Interviewer: The target is a DUF4240 domain-containing protein from Eisenbacteria bacterium.

Target sequence: MSPADEKFWDAVDRIRAAEPRYRRECYGFVMAALGWTVQALPAERLADPAHRHLTGGELLQGVVALARREFGLMAPTVFREWGLVQGSDLGAVVFQLVAAGQLSARPEDRPEDFEGGPGLLAALSEGLDLGVPRRPKPRPSGDPDPPGTEA

Starting minibinder: MSEAERAFLMFRSAFRYIPDQHPDASPDDREVFDEIHDRLERFRDFSRAGKMSREEYRRELRKLIRDVEELAENLSPRFRVRMRTLLRALRRLI

Modelled complex:
Amino acid sequence: MSPADEKFWDAVDRIRAAEPRYRRECYGFVMAALGWTVQALPAERLADPAHRHLTGGELLQGVVALARREFGLMAPTVFREWGLVQGSDLGAVVFQLVAAGQLSARPEDRPEDFEGGPGLLAALSEGLDLGVPRRPKPRPSGDPDPPGTEA
Amino acid sequence: MSEAERAFLMFRSAFRYIPDQHPDASPDDREVFDEIHDRLERFRDFSRAGKMSREEYRRELRKLIRDVEELAENLSPRFRVRMRTLLRALRRLI
Repeated sequence: MSPADEKFWDAVDRIRAAEPRYRRECYGFVMAALGWTVQALPAERLADPAHRHLTGGELLQGVVALARREFGLMAPTVFREWGLVQGSDLGAVVFQLVAAGQLSARPEDRPEDFEGGPGLLAALSEGLDLGVPRRPKPRPSGDPDPPGTEA
Repeated sequence: MSEAERAFLMFRSAFRYIPDQHPDASPDDREVFDEIHDRLERFRDFSRAGKMSREEYRRELRKLIRDVEELAENLSPRFRVRMRTLLRALRRLI
């Protein structure tokens, strides 16, 4: 385990000692979803450091998408086990990590960015059917297109 | 369908996507995936052939979970963590 990984998990353990609301694995998953979502950004955003920062809505959509990919029909149960029931729970995890120095927040980032729309568990259930993953419904905000898209 | 049977089918579905999502998985990981797959299919075939009570099904499913947990410890770290997460969720449902 790298020194950076040890620092991260030490911070998570301190967060959970103060507020044991979310399971330890939840924090690692959120960081994985962040990186996964950033890697899917259009090339023009990746090339500009000022535009790589995800909005709360983008991170929420990325978390839901990665959970569907990783856990399929089990995703709502996994999130319930982790304590992630509402978008506000995701917001709490994110801002705990910001307060612990493990994520950066922009001044315009708000906890409210993780609220709105269907509940987190409902969003995870959308498009899941009969044990075979369905293609996700189009998101209202639209996902970034693959690199090189101009349209 | 019982809650335990539904939970098993949900887990089986979630597991089946892992090898498909990772065609470049190492031969060692692939071998473990194949063994887990075989155990899940044997359990499914056994449970469909016999008339298990709900309690018998839950008991046999818990044995299956232990067997799959042991196999999953041989996976590389990222797959091992993912499998532990799925198995914990399965235990929650039964």

Designer: Every structure and effect here comes from a prediction model, and none is measured.

Interviewer: The first mutant has aspartate in place of the binder's Ala89 and glutamine in place of its Arg92. What do those positions do?

Designer: Ala89 rests on the target's Thr77 and Val78, while Arg92 touches its Thr77 and Arg80 and forms a salt bridge with its Glu81. Computed binding goes down sharply, and no reliable pose emerges. Burying a charge or losing the bridge could be responsible. The starting design remains the running best.

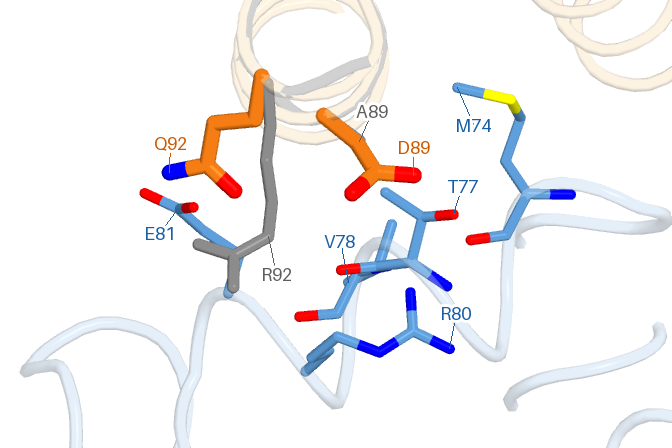
Aspartate at 89 and glutamine at 92 near target Thr77, Val78 and Glu81, with old side chains gray, new ones orange and target residues blue. Only one of the repeated predictions is pictured each time, with dashes for its possible hydrogen bonds; some don't hold up in repeat predictions, and the text doesn't count them.

Interviewer: What about serine in place of Ala7, with tyrosine in place of Phe11?

Designer: Ala7 has no steady target contact, and Phe11 only grazes target Met74. The predicted effect is strongly negative, with the binder's placement uncertain. The contacts don't explain this, though added hydroxyls might disturb the binder's own packing.

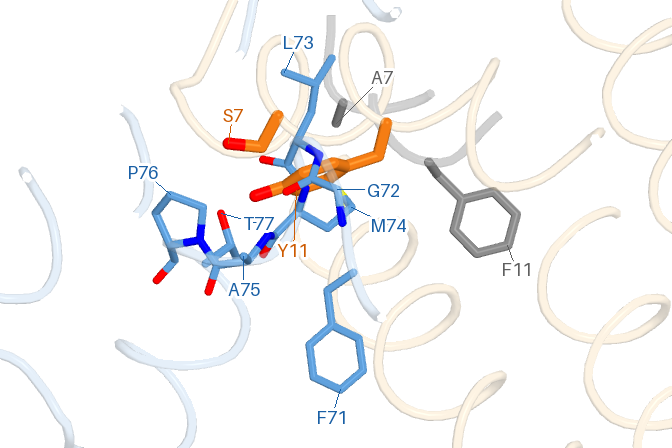
Serine at 7 and tyrosine at 11, with target Leu73 and Met74.

Interviewer: And histidine in place of Arg82?

Designer: Arg82 lies against target Glu70, pairing with its charge and hydrogen bonding to its backbone. The mutant is far less likely to bind, by the model, and finds no dependable pose. Histidine, shorter and mostly neutral, probably cannot reproduce that grip.

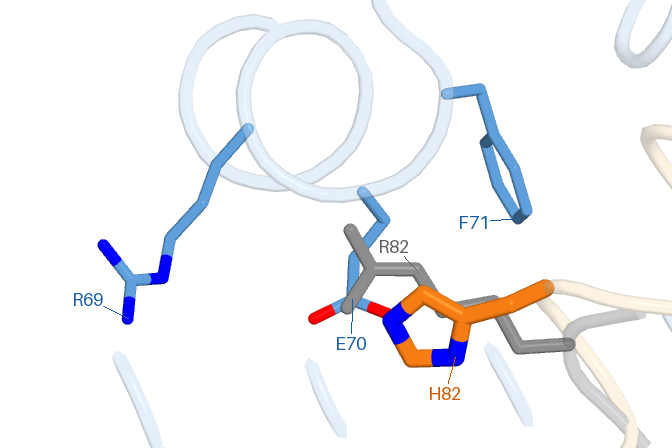
Histidine at 82, with target Arg69, Glu70 and Phe71.

Interviewer: How does asparagine in place of Leu90 fare?

Designer: Leu90 just brushes target Met74. The substitution is predicted to destabilize the complex greatly. Asparagine keeps that faint contact, but the binder shifts and its Arg92 leaves target Arg80. Leucine may support the helix through packing within the binder.

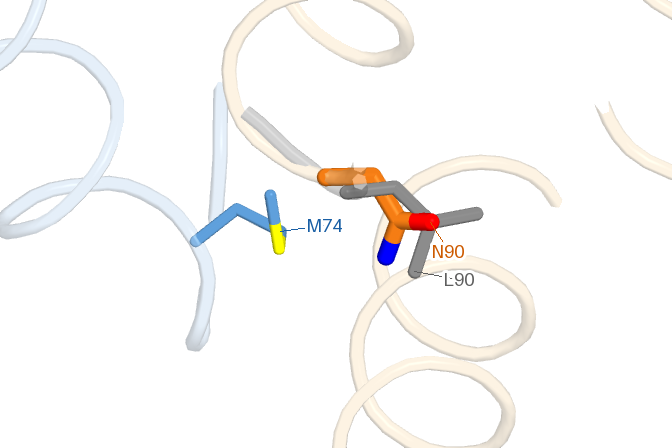
Asparagine at 90, with target Met74.

Interviewer: What happens with glutamate in place of Thr85?

Designer: Thr85 nestles among the target's Phe71, Val78 and Trp82. Computed binding goes down steeply, leaving no trustworthy pose. That hydrophobic patch probably suits a compact, neutral side chain better than a long, charged one.

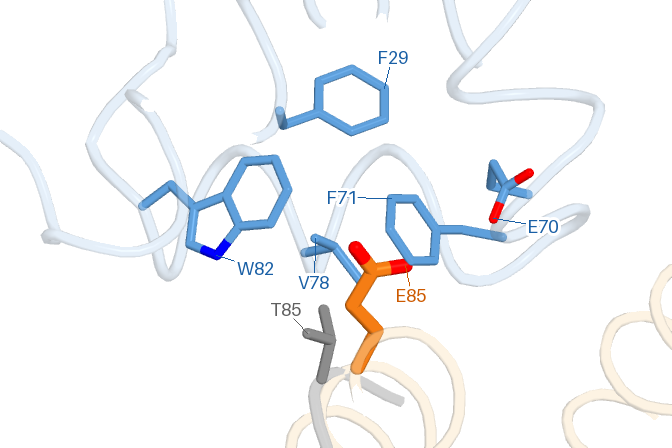
Glutamate at 85, with target Phe71, Val78 and Trp82.

Interviewer: And serine in place of Gln21?

Designer: Gln21 leans on target Arg69 and hydrogen bonds to its backbone. The predicted effect is strongly negative. Serine makes no lasting contact, presumably being too short. The binder moves, bringing its Phe11 onto target Met74, while its Leu93 leaves that residue and its Arg92 leaves target Arg80.

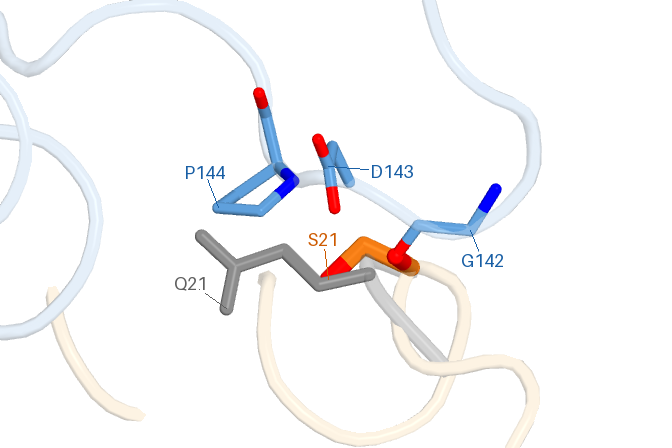
Serine at 21, with target Gly142, Asp143 and Pro144.

Interviewer: Suppose tyrosine in place of Phe11 comes with isoleucine in place of Arg82?

Designer: Phe11 skims target Met74, and Arg82 holds target Glu70. By the model, this mutant is much less likely to bind, and its position is unresolved. Losing the salt bridge is a plausible cause, but neither substitution is tested alone.

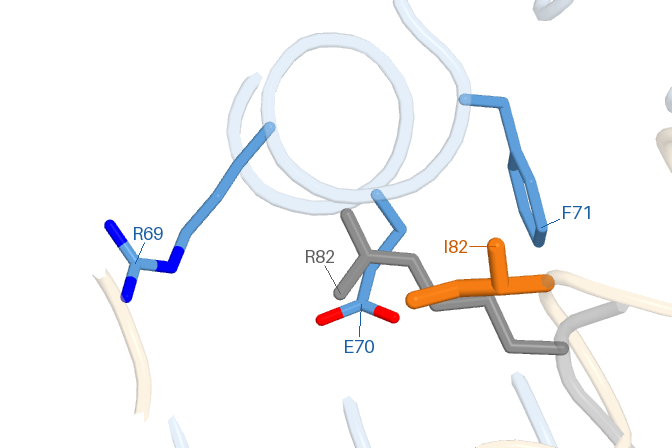
Isoleucine at 82, with target Arg69, Glu70 and Phe71.

Interviewer: What about methionine in place of Leu86 and phenylalanine in place of Arg88?

Designer: Leu86 sits against target Phe71 and Met74. Arg88 forms a salt bridge with target Glu25 and touches the target's Glu81 and like-charged Arg23. Computed binding goes down. Methionine keeps only Phe71, while phenylalanine keeps Arg23 and Glu81 without the bridge. The pose shifts, parting binder Arg92 from target Arg80 and binder Leu93 from target Met74. These losses seem to outweigh any relief of repulsion.

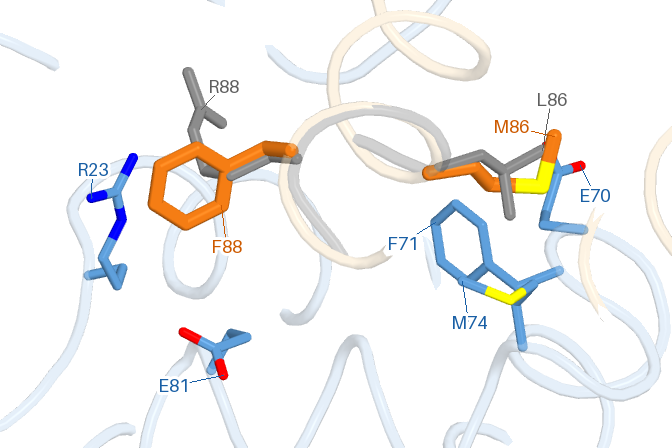
Methionine at 86 and phenylalanine at 88, with target Arg23, Phe71, Met74 and Glu81.

Interviewer: And histidine in place of both Gln21 and Arg92?

Designer: Gln21 bonds to the backbone of target Arg69, and Arg92 pairs with target Glu81. Together the substitutions are predicted to destabilize the complex severely. In an altered pose, His21 touches Arg69 without the hydrogen bond. His92 trades the salt bridge for a hydrogen bond and loses target Thr77 and Arg80. Shorter reach could matter at either site.

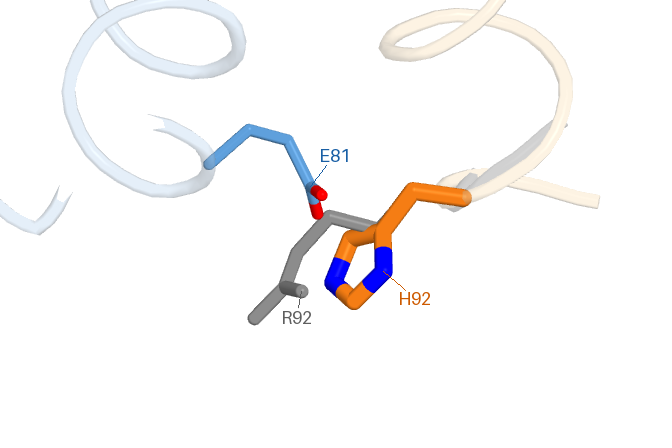
Histidine at 92, with target Glu81.

Interviewer: What does tyrosine in place of Leu86 do?

Designer: Leucine fits against target Phe71 and Met74. With tyrosine, computed binding goes down a long way, and no convincing pose appears. The ring is probably too bulky for that space.

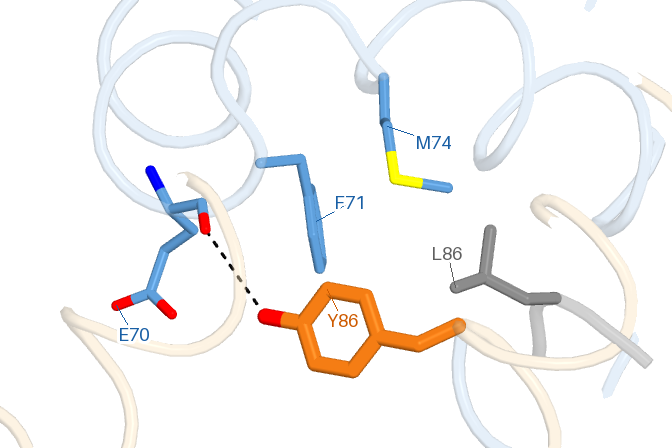
Tyrosine at 86, with target Glu70, Phe71 and Met74.

Interviewer: And alanine in place of Arg88?

Designer: That arginine bridges to target Glu25 while lying close to the target's positive Arg23. The predicted effect is negative. The binder shifts, and alanine only grazes target Glu81. Arginine's bridge and packing appear to be worth the nearby like charge.

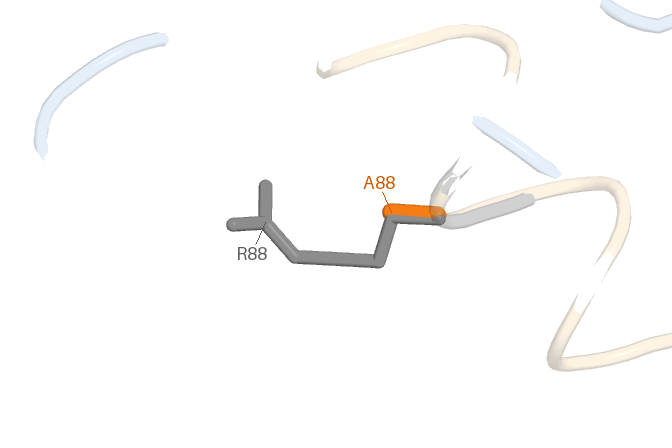
Alanine in place of the binder's Arg88, with no target residue near enough to draw.

Interviewer: How about tryptophan in place of the binder's Arg82?

Designer: Here arginine engages both the side chain and backbone of target Glu70. The model finds the mutant far less likely to bind and cannot place it reliably. Bulk apparently does not replace the charge pairing.

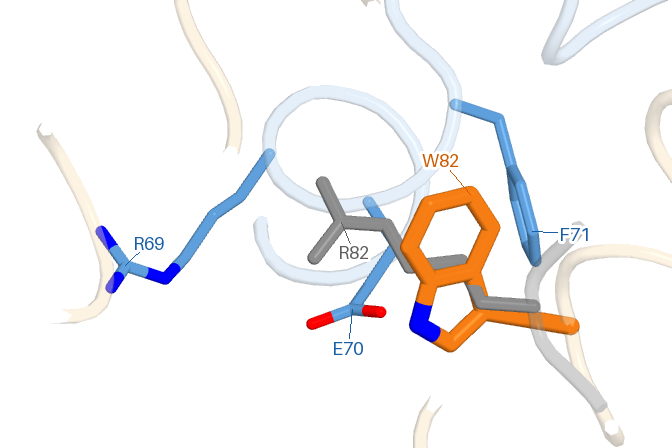
Tryptophan at binder position 82, with target Arg69, Glu70 and Phe71.

Interviewer: What of tryptophan in place of Leu86, with serine in place of Ala89?

Designer: Leu86 meets target Phe71 and Met74, and Ala89 meets target Thr77 and Val78. The pair is predicted to destabilize the complex greatly, with no clear pose. Crowding at 86, polarity at 89 or both may spoil the fit.

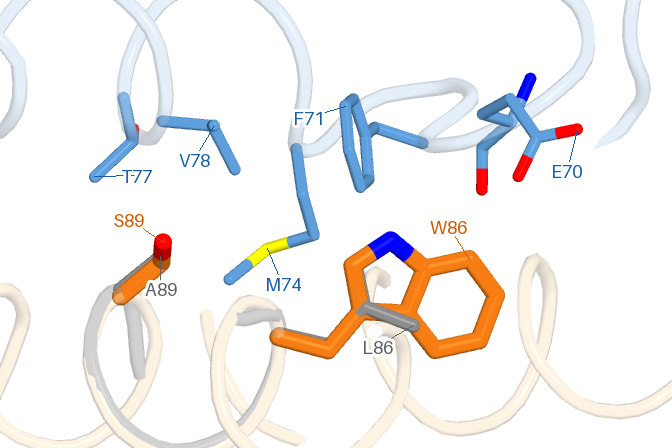
Tryptophan at 86 and serine at 89, with target Phe71, Met74, Thr77 and Val78.

Interviewer: And tyrosine in place of Arg88?

Designer: Arg88 contacts the target's Arg23, Glu25 and Glu81. Computed binding goes down heavily, and the pose is uncertain. Like alanine and phenylalanine, tyrosine cannot form the salt bridge, which probably contributes. The contacts don't explain why it fares worse than they do.

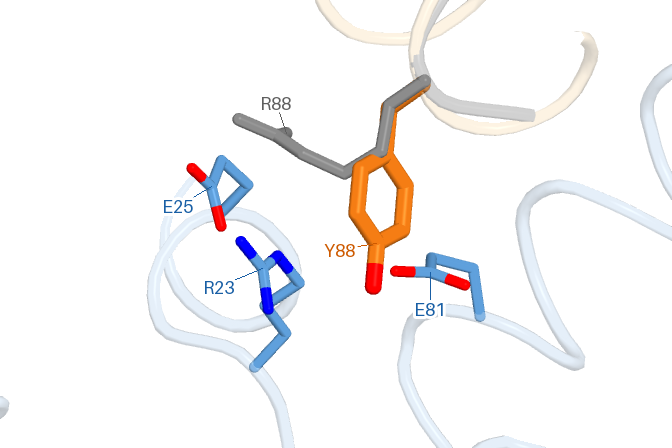
Tyrosine at 88, with target Arg23, Glu25 and Glu81.

Interviewer: What about leucine in place of Phe11 and methionine in place of Leu90?

Designer: Both original residues lightly touch target Met74. The predicted effect is strongly negative, without a credible pose. Such faint contacts explain little, so the cause may lie in the binder's internal packing.

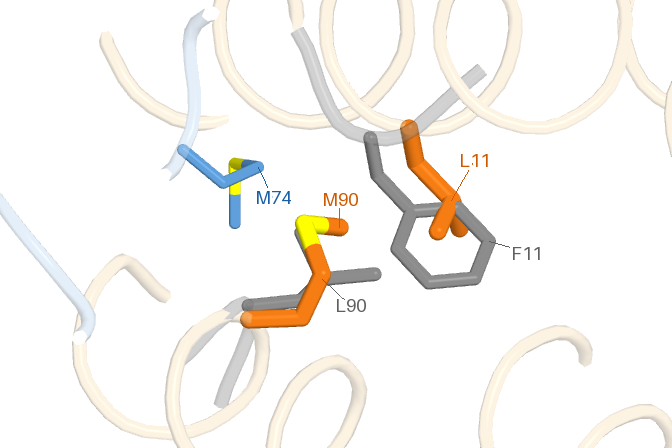
Leucine at 11 and methionine at 90, with target Met74.

Interviewer: And glutamine in place of Arg16, with glutamate in place of Asp45?

Designer: Neither Arg16, in the binder's first helix, nor Asp45, in its second, steadily contacts the target. Computed binding goes up. The pose shifts, but the new residues make no steady contact either, so the gain has no direct explanation and neither can take the credit. Both carry forward in the new running best.

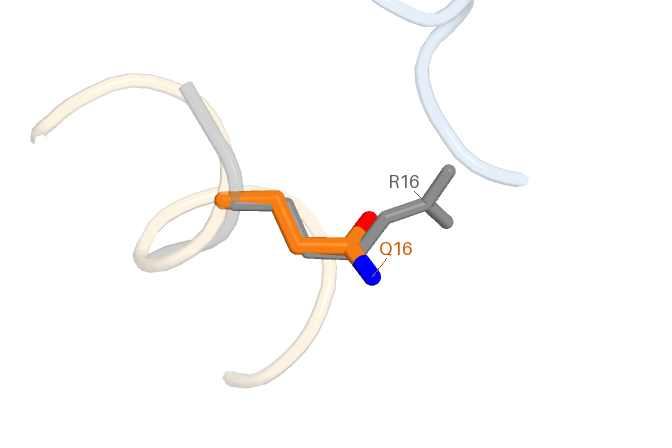
Glutamine in place of the binder's Arg16, with no target residue near enough to draw.

Interviewer: What happens with tryptophan in place of Tyr17 and glutamate in place of Ala89?

Designer: In the running best, Tyr17 rests on target Gly72, and Ala89 on target Thr77 and Val78. This mutant is far less likely to bind, by the model, and has no reliable placement. As with aspartate, an acid at 89 may fit poorly, though tryptophan could also contribute.

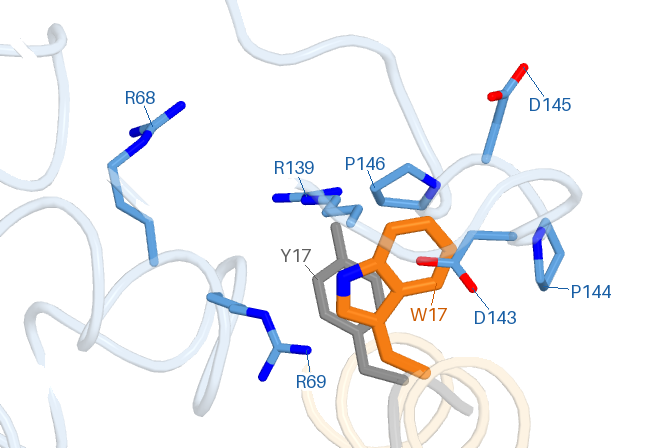
Tryptophan at 17, with target Arg68, Arg69 and Arg139.

Interviewer: And glutamine in place of Tyr17?

Designer: Tyrosine lies on Gly72 in a target loop. The substitution is predicted to stabilize the complex, and it is kept. Gln17 hydrogen bonds to the backbone of target Arg69, while binder Gln21 loses its packing there but retains its own hydrogen bond. A flexible amide probably suits this backbone better than a ring.

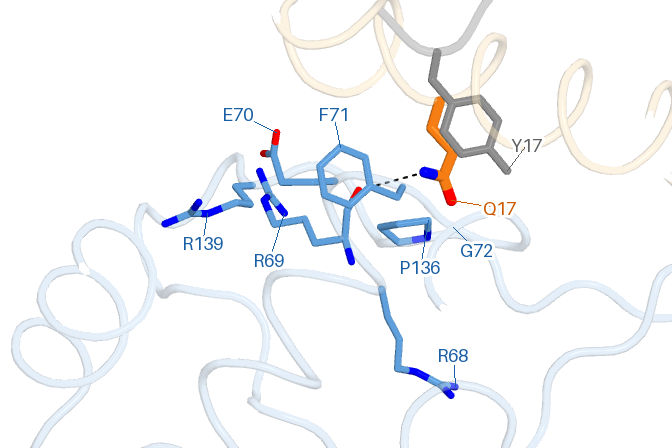
Glutamine at 17, with target Arg69 and Gly72.

Interviewer: Which design is best overall?

Designer: The predictions favor the one carrying Gln16, Gln17 and Glu45, whose interface is modelled with confidence.

Final sequence: MSEAERAFLMFRSAFQQIPDQHPDASPDDREVFDEIHDRLERFREFSRAGKMSREEYRRELRKLIRDVEELAENLSPRFRVRMRTLLRALRRLI

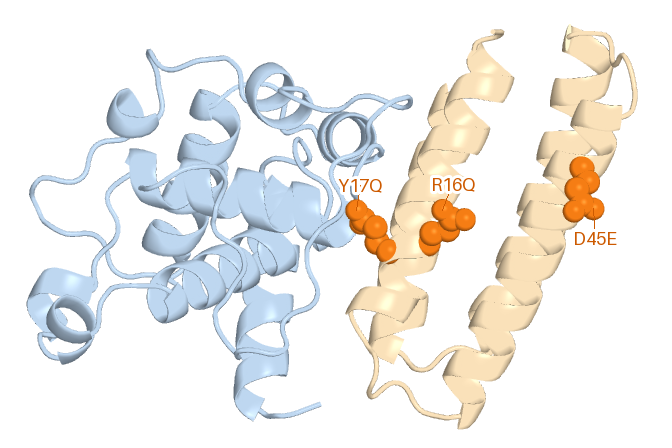
The final complex, with the target pale blue, the binder pale orange and side chains that differ from the start as orange spheres.

Interviewer: So what does this target want from a binder?

Designer: The predictions favor compact, uncharged side chains in the middle of the interface. Thr85, Leu86, Ala89 and Leu93 on the binder's fourth helix cover the target's Phe71, Met74, Thr77, Val78 and Trp82. Around them, binder arginines 82, 88 and 92 pair with target Glu70, Glu25 and Glu81, respectively.

On the first helix, they favor glutamines at 17 and 21 that reach the backbone of target Arg69. Binder Met10 and Ala14 also cover target Met74, and binder Arg6, Leu9 and Met10 meet target Leu130, though no mutant tests those positions.

They disfavor replacing the bridging arginines, putting large rings at 86, or adding an acid at 85 and probably at 89. Leu90 and perhaps Phe11 also seem best left alone, however little they touch the target.